# Side-chain changes in a minibinder against ribosomal protein bS20

The target was small ribosomal subunit protein bS20, from the Terrabacteria group.

Target sequence: MANTKSAIKRVQIAERNRLRNKAYSSAVKTLMKKYFSTLEAYAANPTPELKQEVQQRMSAAYSKIDRAVKRGVLHRNNGARKKSRLAKQLKQYEMAKTSG

Starting binder sequence: DDEELRRRLVREIRRLLRALERLGLGDVARYARDEFESVLSSGREIDDIIDALDDLYGYLKEILEMIEAEARRRRRR

The two are predicted to dock like this:
């Protein structure tokens, strides 16, 4: 009886926290989308202002990913995967520019 | 790589489901196992599968961590 009531409470707490964690991971995805969008704009029109914005948005996404991993919202290997995707896209742009 | 991460999350989720069953939380484990199998059979792209598995992993891990914390408090008494 005490174990059943305690188990229900633990599941309810975990479900509430799960919703909060989903909001956090959604914010990570949003920061990543802003970075990719800015990088695409920079690739089409490479101005110093857009270069600076790409760097700022990459830093913001990295920071949010690192905090998500620290808070247990993301598995650390998934955090590493997300950061690798950010870096890979930048590298692909840089290699395309140097192949001319 | 994505497939390696998926395999890792699958392995870790199965471990947590077994732990819930051993602790007498079979109803929670059955509910979570149904979600787990639904994600795996969903036909979603790998990126969405990984994020769904990560979400389920975090949920199960938190439940088990709360149980461990309660057990530690009881032993201190």
């Amino acid at each position: 009886m005490a174990n059943t009531k305690s188990a229900i409470k633990r599941v309810q707490i975990a479900e509430r926290n799960r919703l909060r964690n989903k909001a956090y991971s959604s914010a990570v995805k949003t920061l990543m989308k802003k970075y990719f969008s800015t990088l695409e704009a920079y690739a089409a029109n490479p101005t110093p202002e857009l270069k600076q914005e790409v760097q700022q948005r990459m830093s913001a996404a990295y920071s949010k990913i690192d905090r998500a991993v620290k808070r247990g919202v993301l598995h650390r290997n998934n955090g590493a995967r997300k950061k690798s995707r950010l870096a890979k896209q930048l590298k692909q742009y840089e290699m395309a520019k140097t192949s001319g | 790589d994505d497939e390696e991460l998926r395999r890792r999350l699958v392995r870790e989720i199965r471990r947590l489901l077994r732990a819930l069953e051993r602790l007498g939380l079979g109803d929670v484990a059955r509910y979570a196992r149904d979600e787990f199998e639904s994600v795996l059979s969903s036909g979603r792209e790998i990126d969405d599968i990984i994020d769904a598995l990560d979400d389920l992993y975090g949920y199960l891990k938190e439940i088990l961590e709360m149980i461990e914390a309660e057990a530690r408090r009881r032993r201190r008494r």

All structures and binding outcomes described here were computed, and none was measured.

## Step 1: Asp54Ile

Asp54, in the binder's third helix, was changed to isoleucine. The aspartate had rested against target Leu74, His75 and Asn78, hydrogen bonding to Asn78 and the His75 backbone. Predicted binding was far weaker, and the starting design remained the incumbent, the best so far. The variant could not be placed reliably on the target, but an isoleucine side chain cannot make either hydrogen bond, which probably contributed.

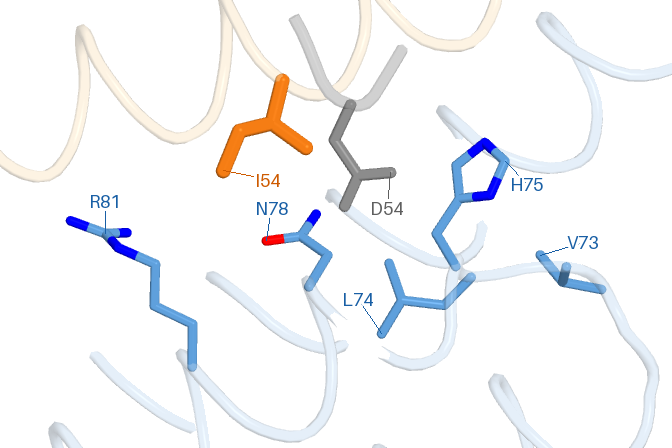
Asp54Ile near target Leu74, His75 and Asn78, with the old side chain in gray, the new one in orange and target residues in blue. Throughout, dashed lines are the polar contacts of just the one model drawn; a bond that most other predictions lack is treated as absent in the text.

## Step 2: Glu70Asp

Farther along that helix, binder Glu70, which formed a hydrogen bond with target Ser6 and a salt bridge with Arg10, was shortened to aspartate. The variant came out ahead in the prediction and became the incumbent. Asp70 kept both interactions, so the contacts alone did not explain the gain. A shorter side chain may have lost less freedom on binding.

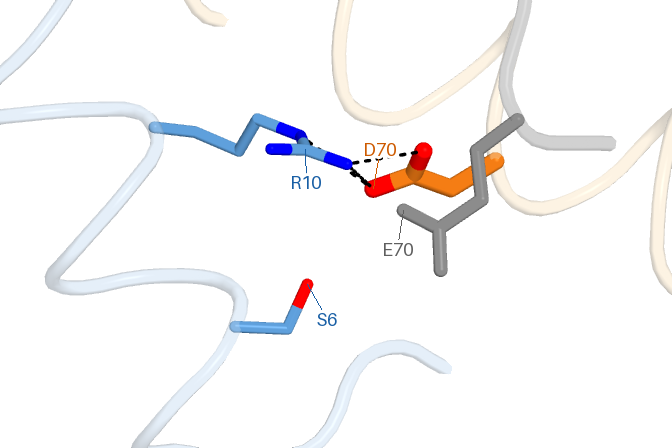
Glu70Asp beside target Ser6 and Arg10.

## Step 3: Ile67Phe

Phenylalanine replaced Ile67, a third-helix binder residue without persistent target contact. Computed binding was essentially unchanged, and isoleucine was retained. The ring reached target Ala2, Ala7 and Arg10, but this extra contact apparently brought no net benefit.

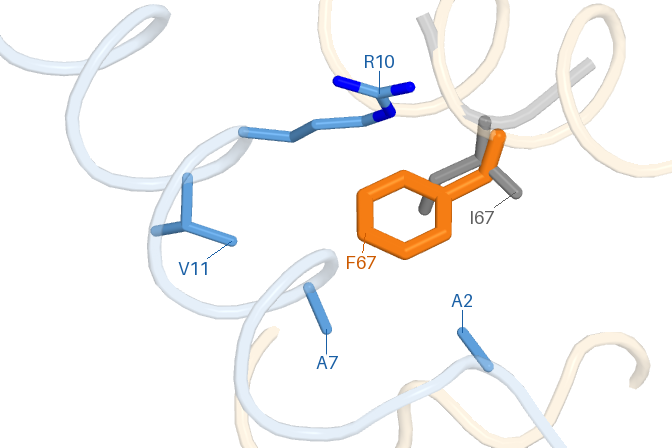
Ile67Phe with target Ala2, Ala7, Arg10 and Val11.

## Step 4: Asp2Asn

In the binder's first helix, Asp2 lay against target Arg81 and formed a salt bridge with it. With asparagine there, the design was predicted to bind more weakly. Asn2 only grazed Arg81, and binder Leu5 lost its contact with that arginine. Because the amide is similar in size to the acid, the missing charge was the likely cause.

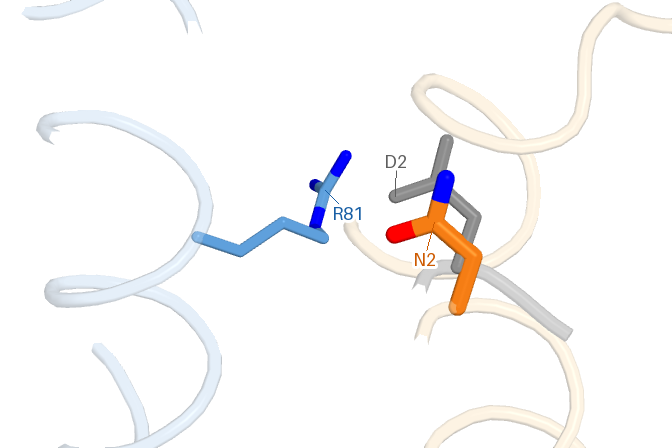
Asp2Asn next to target Arg81.

## Step 5: Glu35Lys

This change reversed the charge of Glu35, in the binder's second helix, which formed a salt bridge with target Arg18. Computed binding went down sharply. Lys35 found no lasting partner on the target, and presumably replaced an attraction with a positive charge poorly suited to the arginine's surroundings.

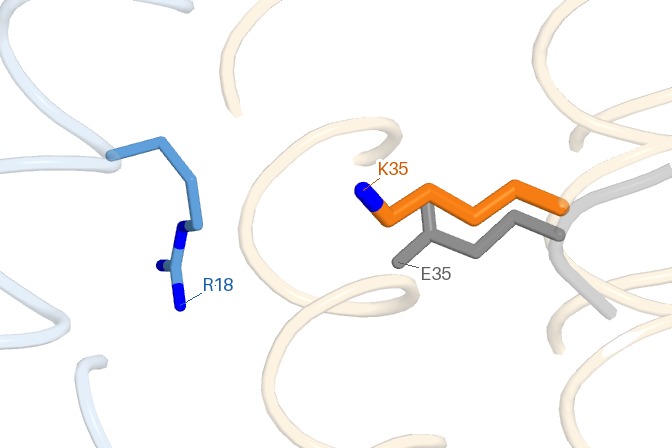
Glu35Lys and target Arg18.

## Step 6: Asp70Gln

The incumbent's Asp70, which engaged target Ser6 and Arg10, became glutamine. The variant came out behind in the prediction. Gln70 made only marginal contact with either residue, and new packing between binder Asp47 and target Arg81 did not compensate. Both acids had supported the hydrogen bond and salt bridge, suggesting that charge held this side chain in place.

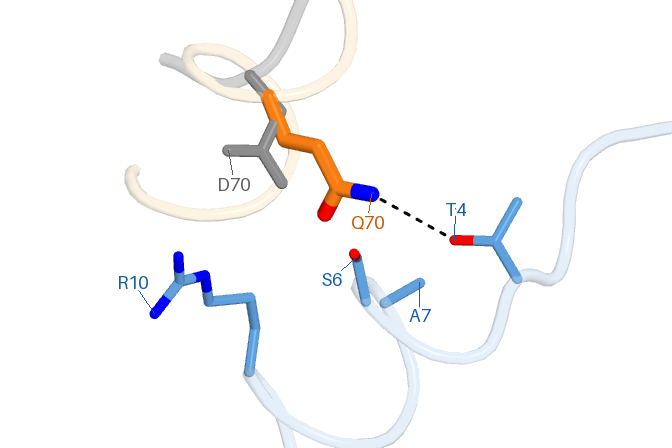
Asp70Gln with target Thr4, Ser6, Ala7 and Arg10.

## Step 7: Glu35Gln

Binder Glu35, the salt-bridge partner of target Arg18, was exchanged for its neutral counterpart, glutamine. Predicted binding was weaker, though the loss was smaller than with lysine. Gln35 still hydrogen bonded to Arg18, which appeared to be only a partial substitute for an ion pair.

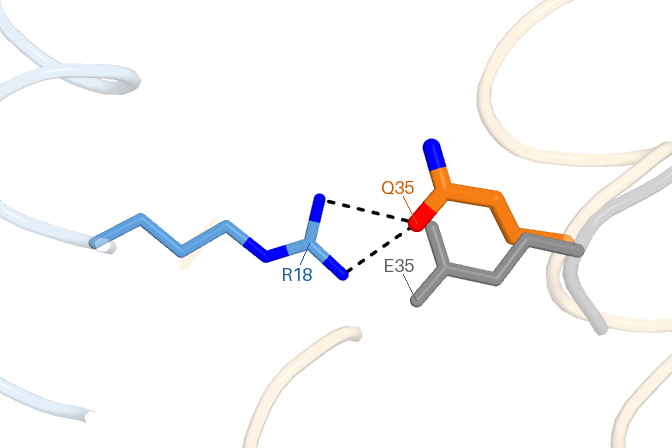
Glu35Gln alongside target Arg18.

## Step 8: Met66Glu

Glutamate was introduced at Met66, where the binder's third helix leaned on target Arg10, Ile13 and Ala14. Computed binding went down. Glu66 touched only Arg10, without forming a salt bridge, while binder Asp47 gained packing against target Arg81. The nonpolar patch of Ile13 and Ala14 probably suited methionine better than a carboxylate, which is costly to remove from water.

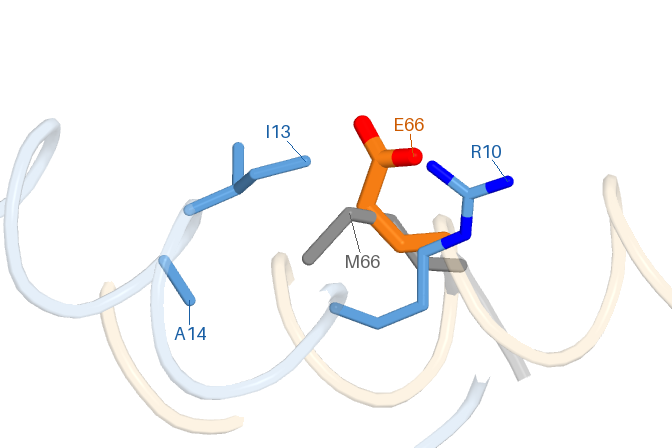
Met66Glu near target Arg10, Ile13 and Ala14.

## Step 9: Arg74Thr

Near the end of the binder's third helix, Arg74, which merely brushed target Asn3, was changed to threonine. The two designs were about level in the prediction, and the incumbent stood. Thr74 had no consistent target contact, suggesting that this peripheral position contributed little with either residue.

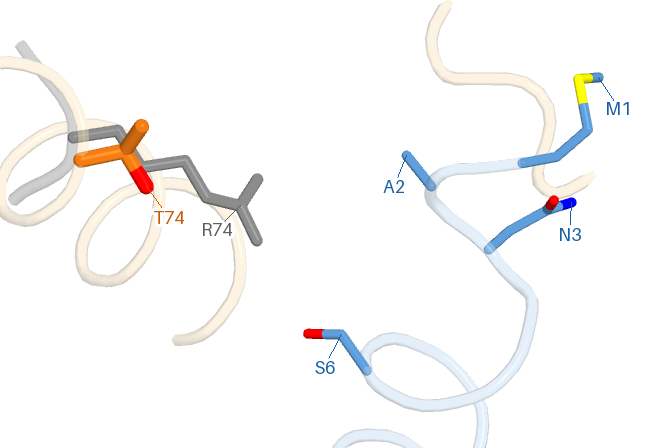
Arg74Thr with target Met1, Ala2, Asn3 and Ser6.

## Step 10: Tyr31Arg

Arginine replaced Tyr31, a second-helix binder residue that had no stable contact with the target. This design was predicted to bind more tightly and became the incumbent, carrying Tyr31Arg/Glu70Asp. Arg31 touched target Glu15 only lightly, while target Arg81 gained packing from binder Asp47 and lost it from binder Leu5. Attraction to Glu15 may have helped, but no salt bridge appeared and the contacts left the cause uncertain.

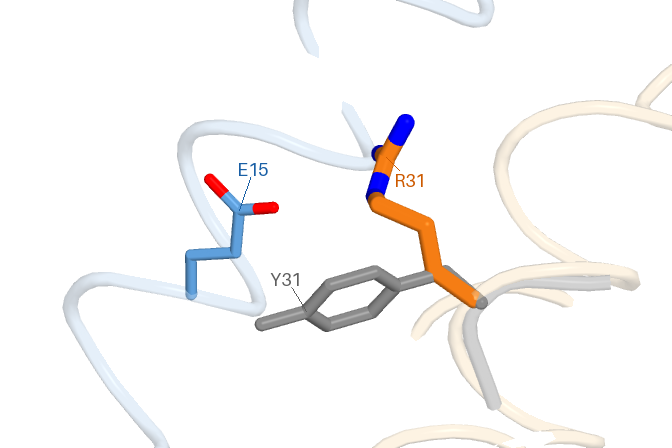
Tyr31Arg beside target Glu15.

## Step 11: Tyr59Phe

Tyr59, in the binder's third helix, lay across target Ala14, Glu15 and Arg18 and hydrogen bonded to Glu15. Changing it to phenylalanine left predicted binding about the same, so tyrosine stayed. Phe59 kept the packing without the hydrogen bond, implying that the ring mattered more than its hydroxyl.

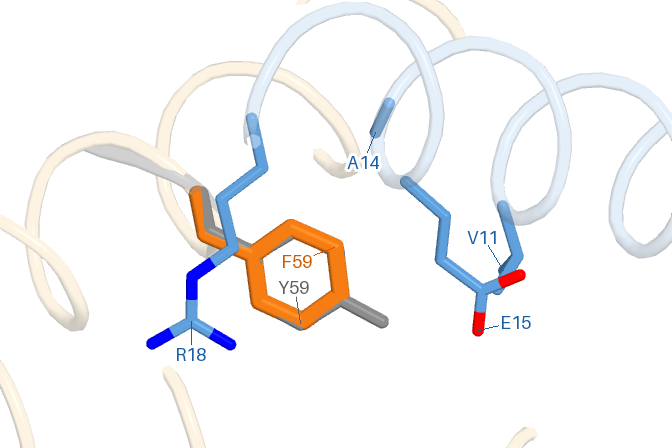
Tyr59Phe with target Val11, Ala14, Glu15 and Arg18.

## Step 12: Leu5Ala

Leu5, which sat against target Asn77 and Asn78 from the binder's first helix, was cut back to alanine. The result was weaker predicted binding. Ala5 lost both asparagines and only skimmed target Arg81, against which binder Asp47 no longer packed. A methyl group was probably too small to fill the space that leucine had occupied.

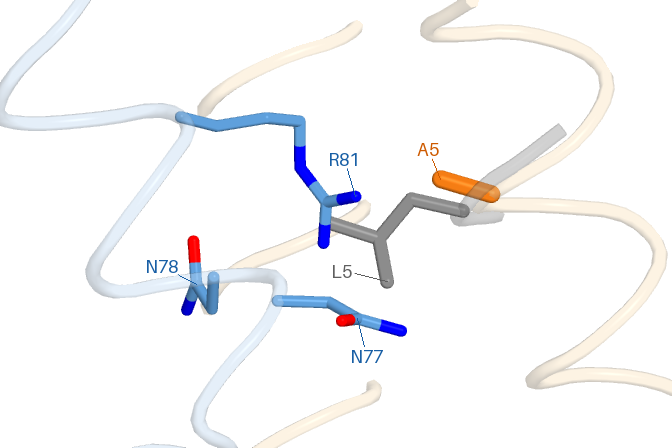
Leu5Ala near target Asn77, Asn78 and Arg81.

## Step 13: Glu35Arg

Arginine took the place of binder Glu35, which was paired with target Arg18. The variant came out far behind in the prediction. Arg35 put a positive charge close to Arg18. In addition, binder Asp55 lost its packing and salt bridge with target Lys22, and binder Tyr59 its hydrogen bond to target Glu15. Electrostatics plausibly explained the whole series at this position, with the acid favored, the amide intermediate and both bases strongly disfavored.

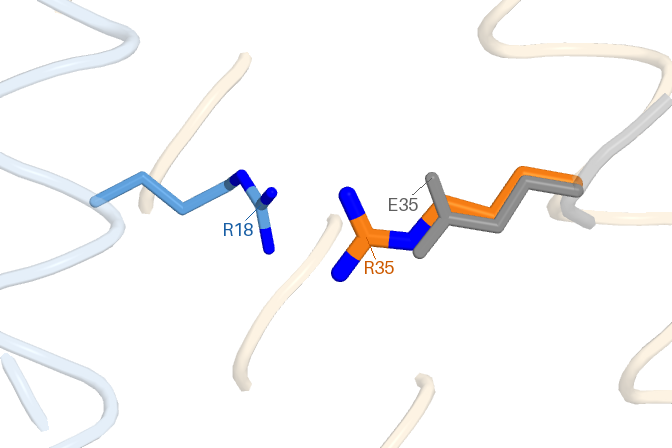
Glu35Arg next to target Arg18.

## Step 14: Asp2Tyr

Binder Asp2, packed and ion paired with target Arg81, was changed to tyrosine. Computed binding went down steeply. The ring still lay against Arg81, but the salt bridge was gone, as was the contact between binder Ile50 and that arginine. Bulk may have disturbed the neighboring packing, compounding the loss of charge seen with asparagine.

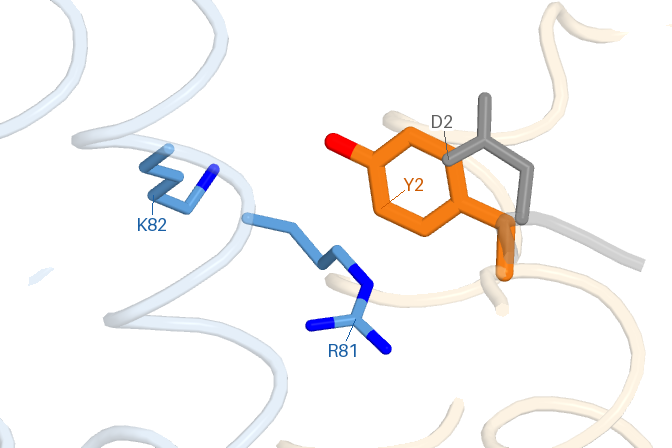
Asp2Tyr with target Arg81 and Lys82.

## Step 15: Leu5Tyr

Binder Leu5, in contact with target Asn77 and Asn78, was enlarged to tyrosine. The design was predicted to bind more weakly. Tyr5 kept both contacts, but binder Asp2 and Asp47 stopped packing against target Arg81, and binder Asp54 against target Leu74. Binder Asp47 gained packing with target Arg85, and binder Asp51 a salt bridge with Arg81. Together with the alanine result, this rearrangement suggested a site sized for leucine.

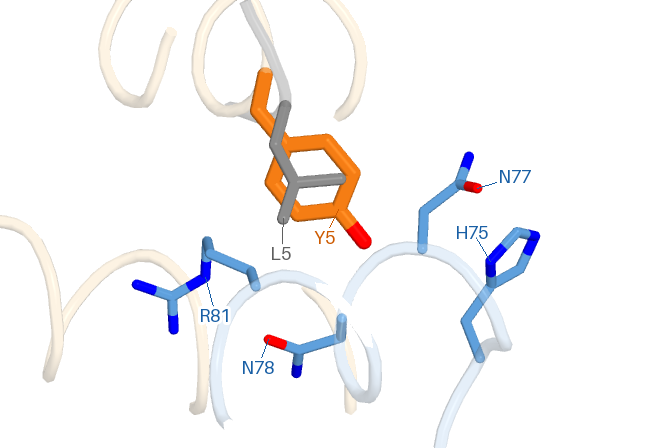
Leu5Tyr among target His75, Asn77, Asn78 and Arg81.

## Step 16: Asp54Glu

Binder Asp54 was lengthened to glutamate. In the incumbent it touched target Leu74 and His75 and hydrogen bonded to Asn78 and the His75 backbone. Predicted binding was much weaker. Glu54 engaged only Asn78, through packing and a hydrogen bond, and binder Asp2 lost its packing against target Arg81. Since the charge was preserved, the site seemed to require aspartate's short reach as well as the polarity that isoleucine lacked.

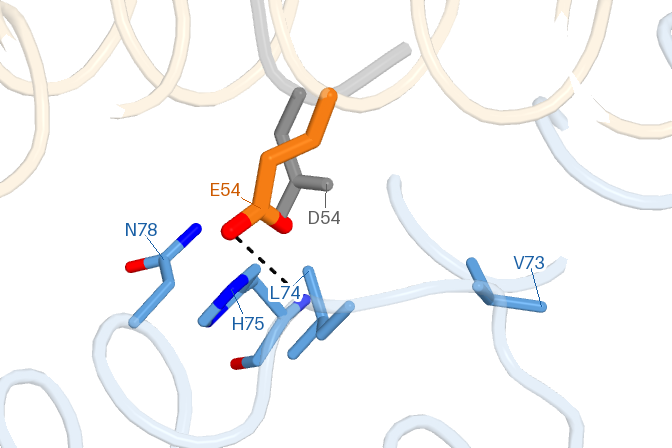
Asp54Glu with target Val73, Leu74, His75 and Asn78.

## Step 17: Asp55Met

Methionine replaced Asp55, a third-helix binder residue that packed against target Arg18 and Lys22 and formed salt bridges with both. The change came out behind in the prediction. Met55 still touched both and also reached target Asn21, but broader packing apparently could not repay the lost ion pairs.

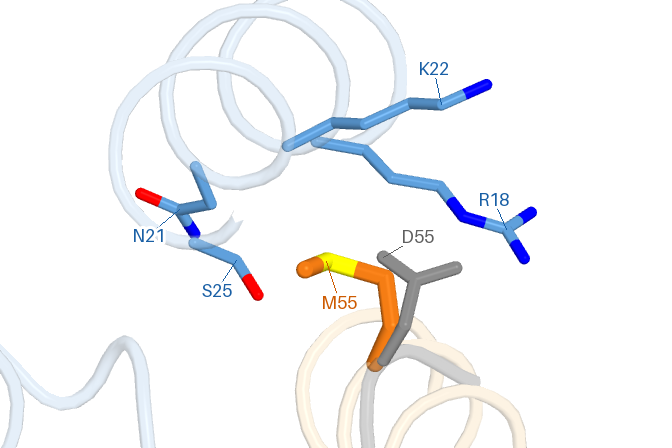
Asp55Met near target Arg18, Asn21 and Lys22.

## Step 18: Asp55Gln

The same binder aspartate, bridging target Arg18 and Lys22, was changed to glutamine. Computed binding went down relative to the incumbent. Gln55 retained only packing against Lys22. Neither a nonpolar nor a polar neutral residue had matched aspartate, which pointed to negative charge as the important property.

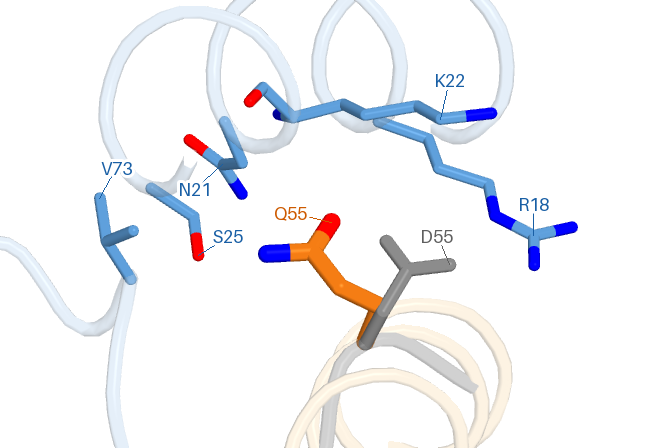
Asp55Gln beside target Arg18, Asn21 and Lys22.

## Tyr31Arg/Glu70Asp and the preferences of the target

The best design overall carried Tyr31Arg/Glu70Asp. It was predicted to bind more tightly than the starting design, and its interface was modelled with confidence.

Final binder sequence: DDEELRRRLVREIRRLLRALERLGLGDVARRARDEFESVLSSGREIDDIIDALDDLYGYLKEILEMIEADARRRRRR

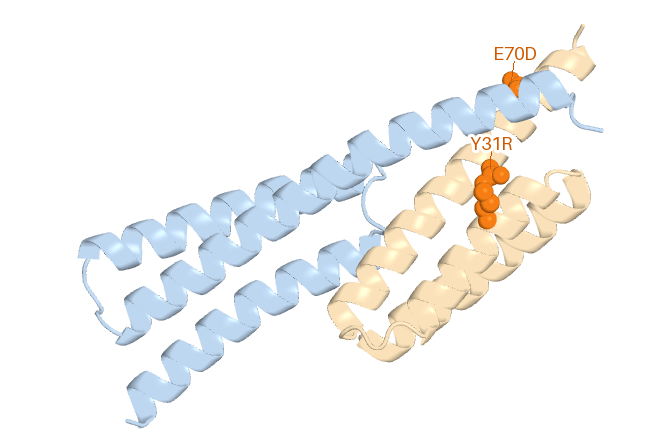
The whole final complex, with the target in pale blue, the binder in pale orange and the Tyr31Arg/Glu70Asp side chains as orange spheres.

The predictions chiefly favored acidic binder residues opposite the target's basic ones: Asp2 facing Arg81, Glu35 facing Arg18, Asp55 facing Arg18 and Lys22, and Asp70 facing Arg10. Length also counted, with aspartate preferred to glutamate at binder position 70 and strongly so at 54, where it hydrogen bonded to the target backbone. Binder Asp47 and Asp51 made further salt bridges but were never varied.

Among the binder's packing positions, the predictions favored a medium-sized leucine at 5 and a nonpolar methionine at 66, and accepted either tyrosine or phenylalanine at 59. Arginine was preferred to tyrosine at 31, near target Glu15, while the changes at 67 and 74 made little difference. The computed outcomes argued against neutralizing the tested acids, resizing Leu5 or placing an acid at 66, and most strongly against a positive charge at 35, a bulky ring at 2 or either replacement of Asp54.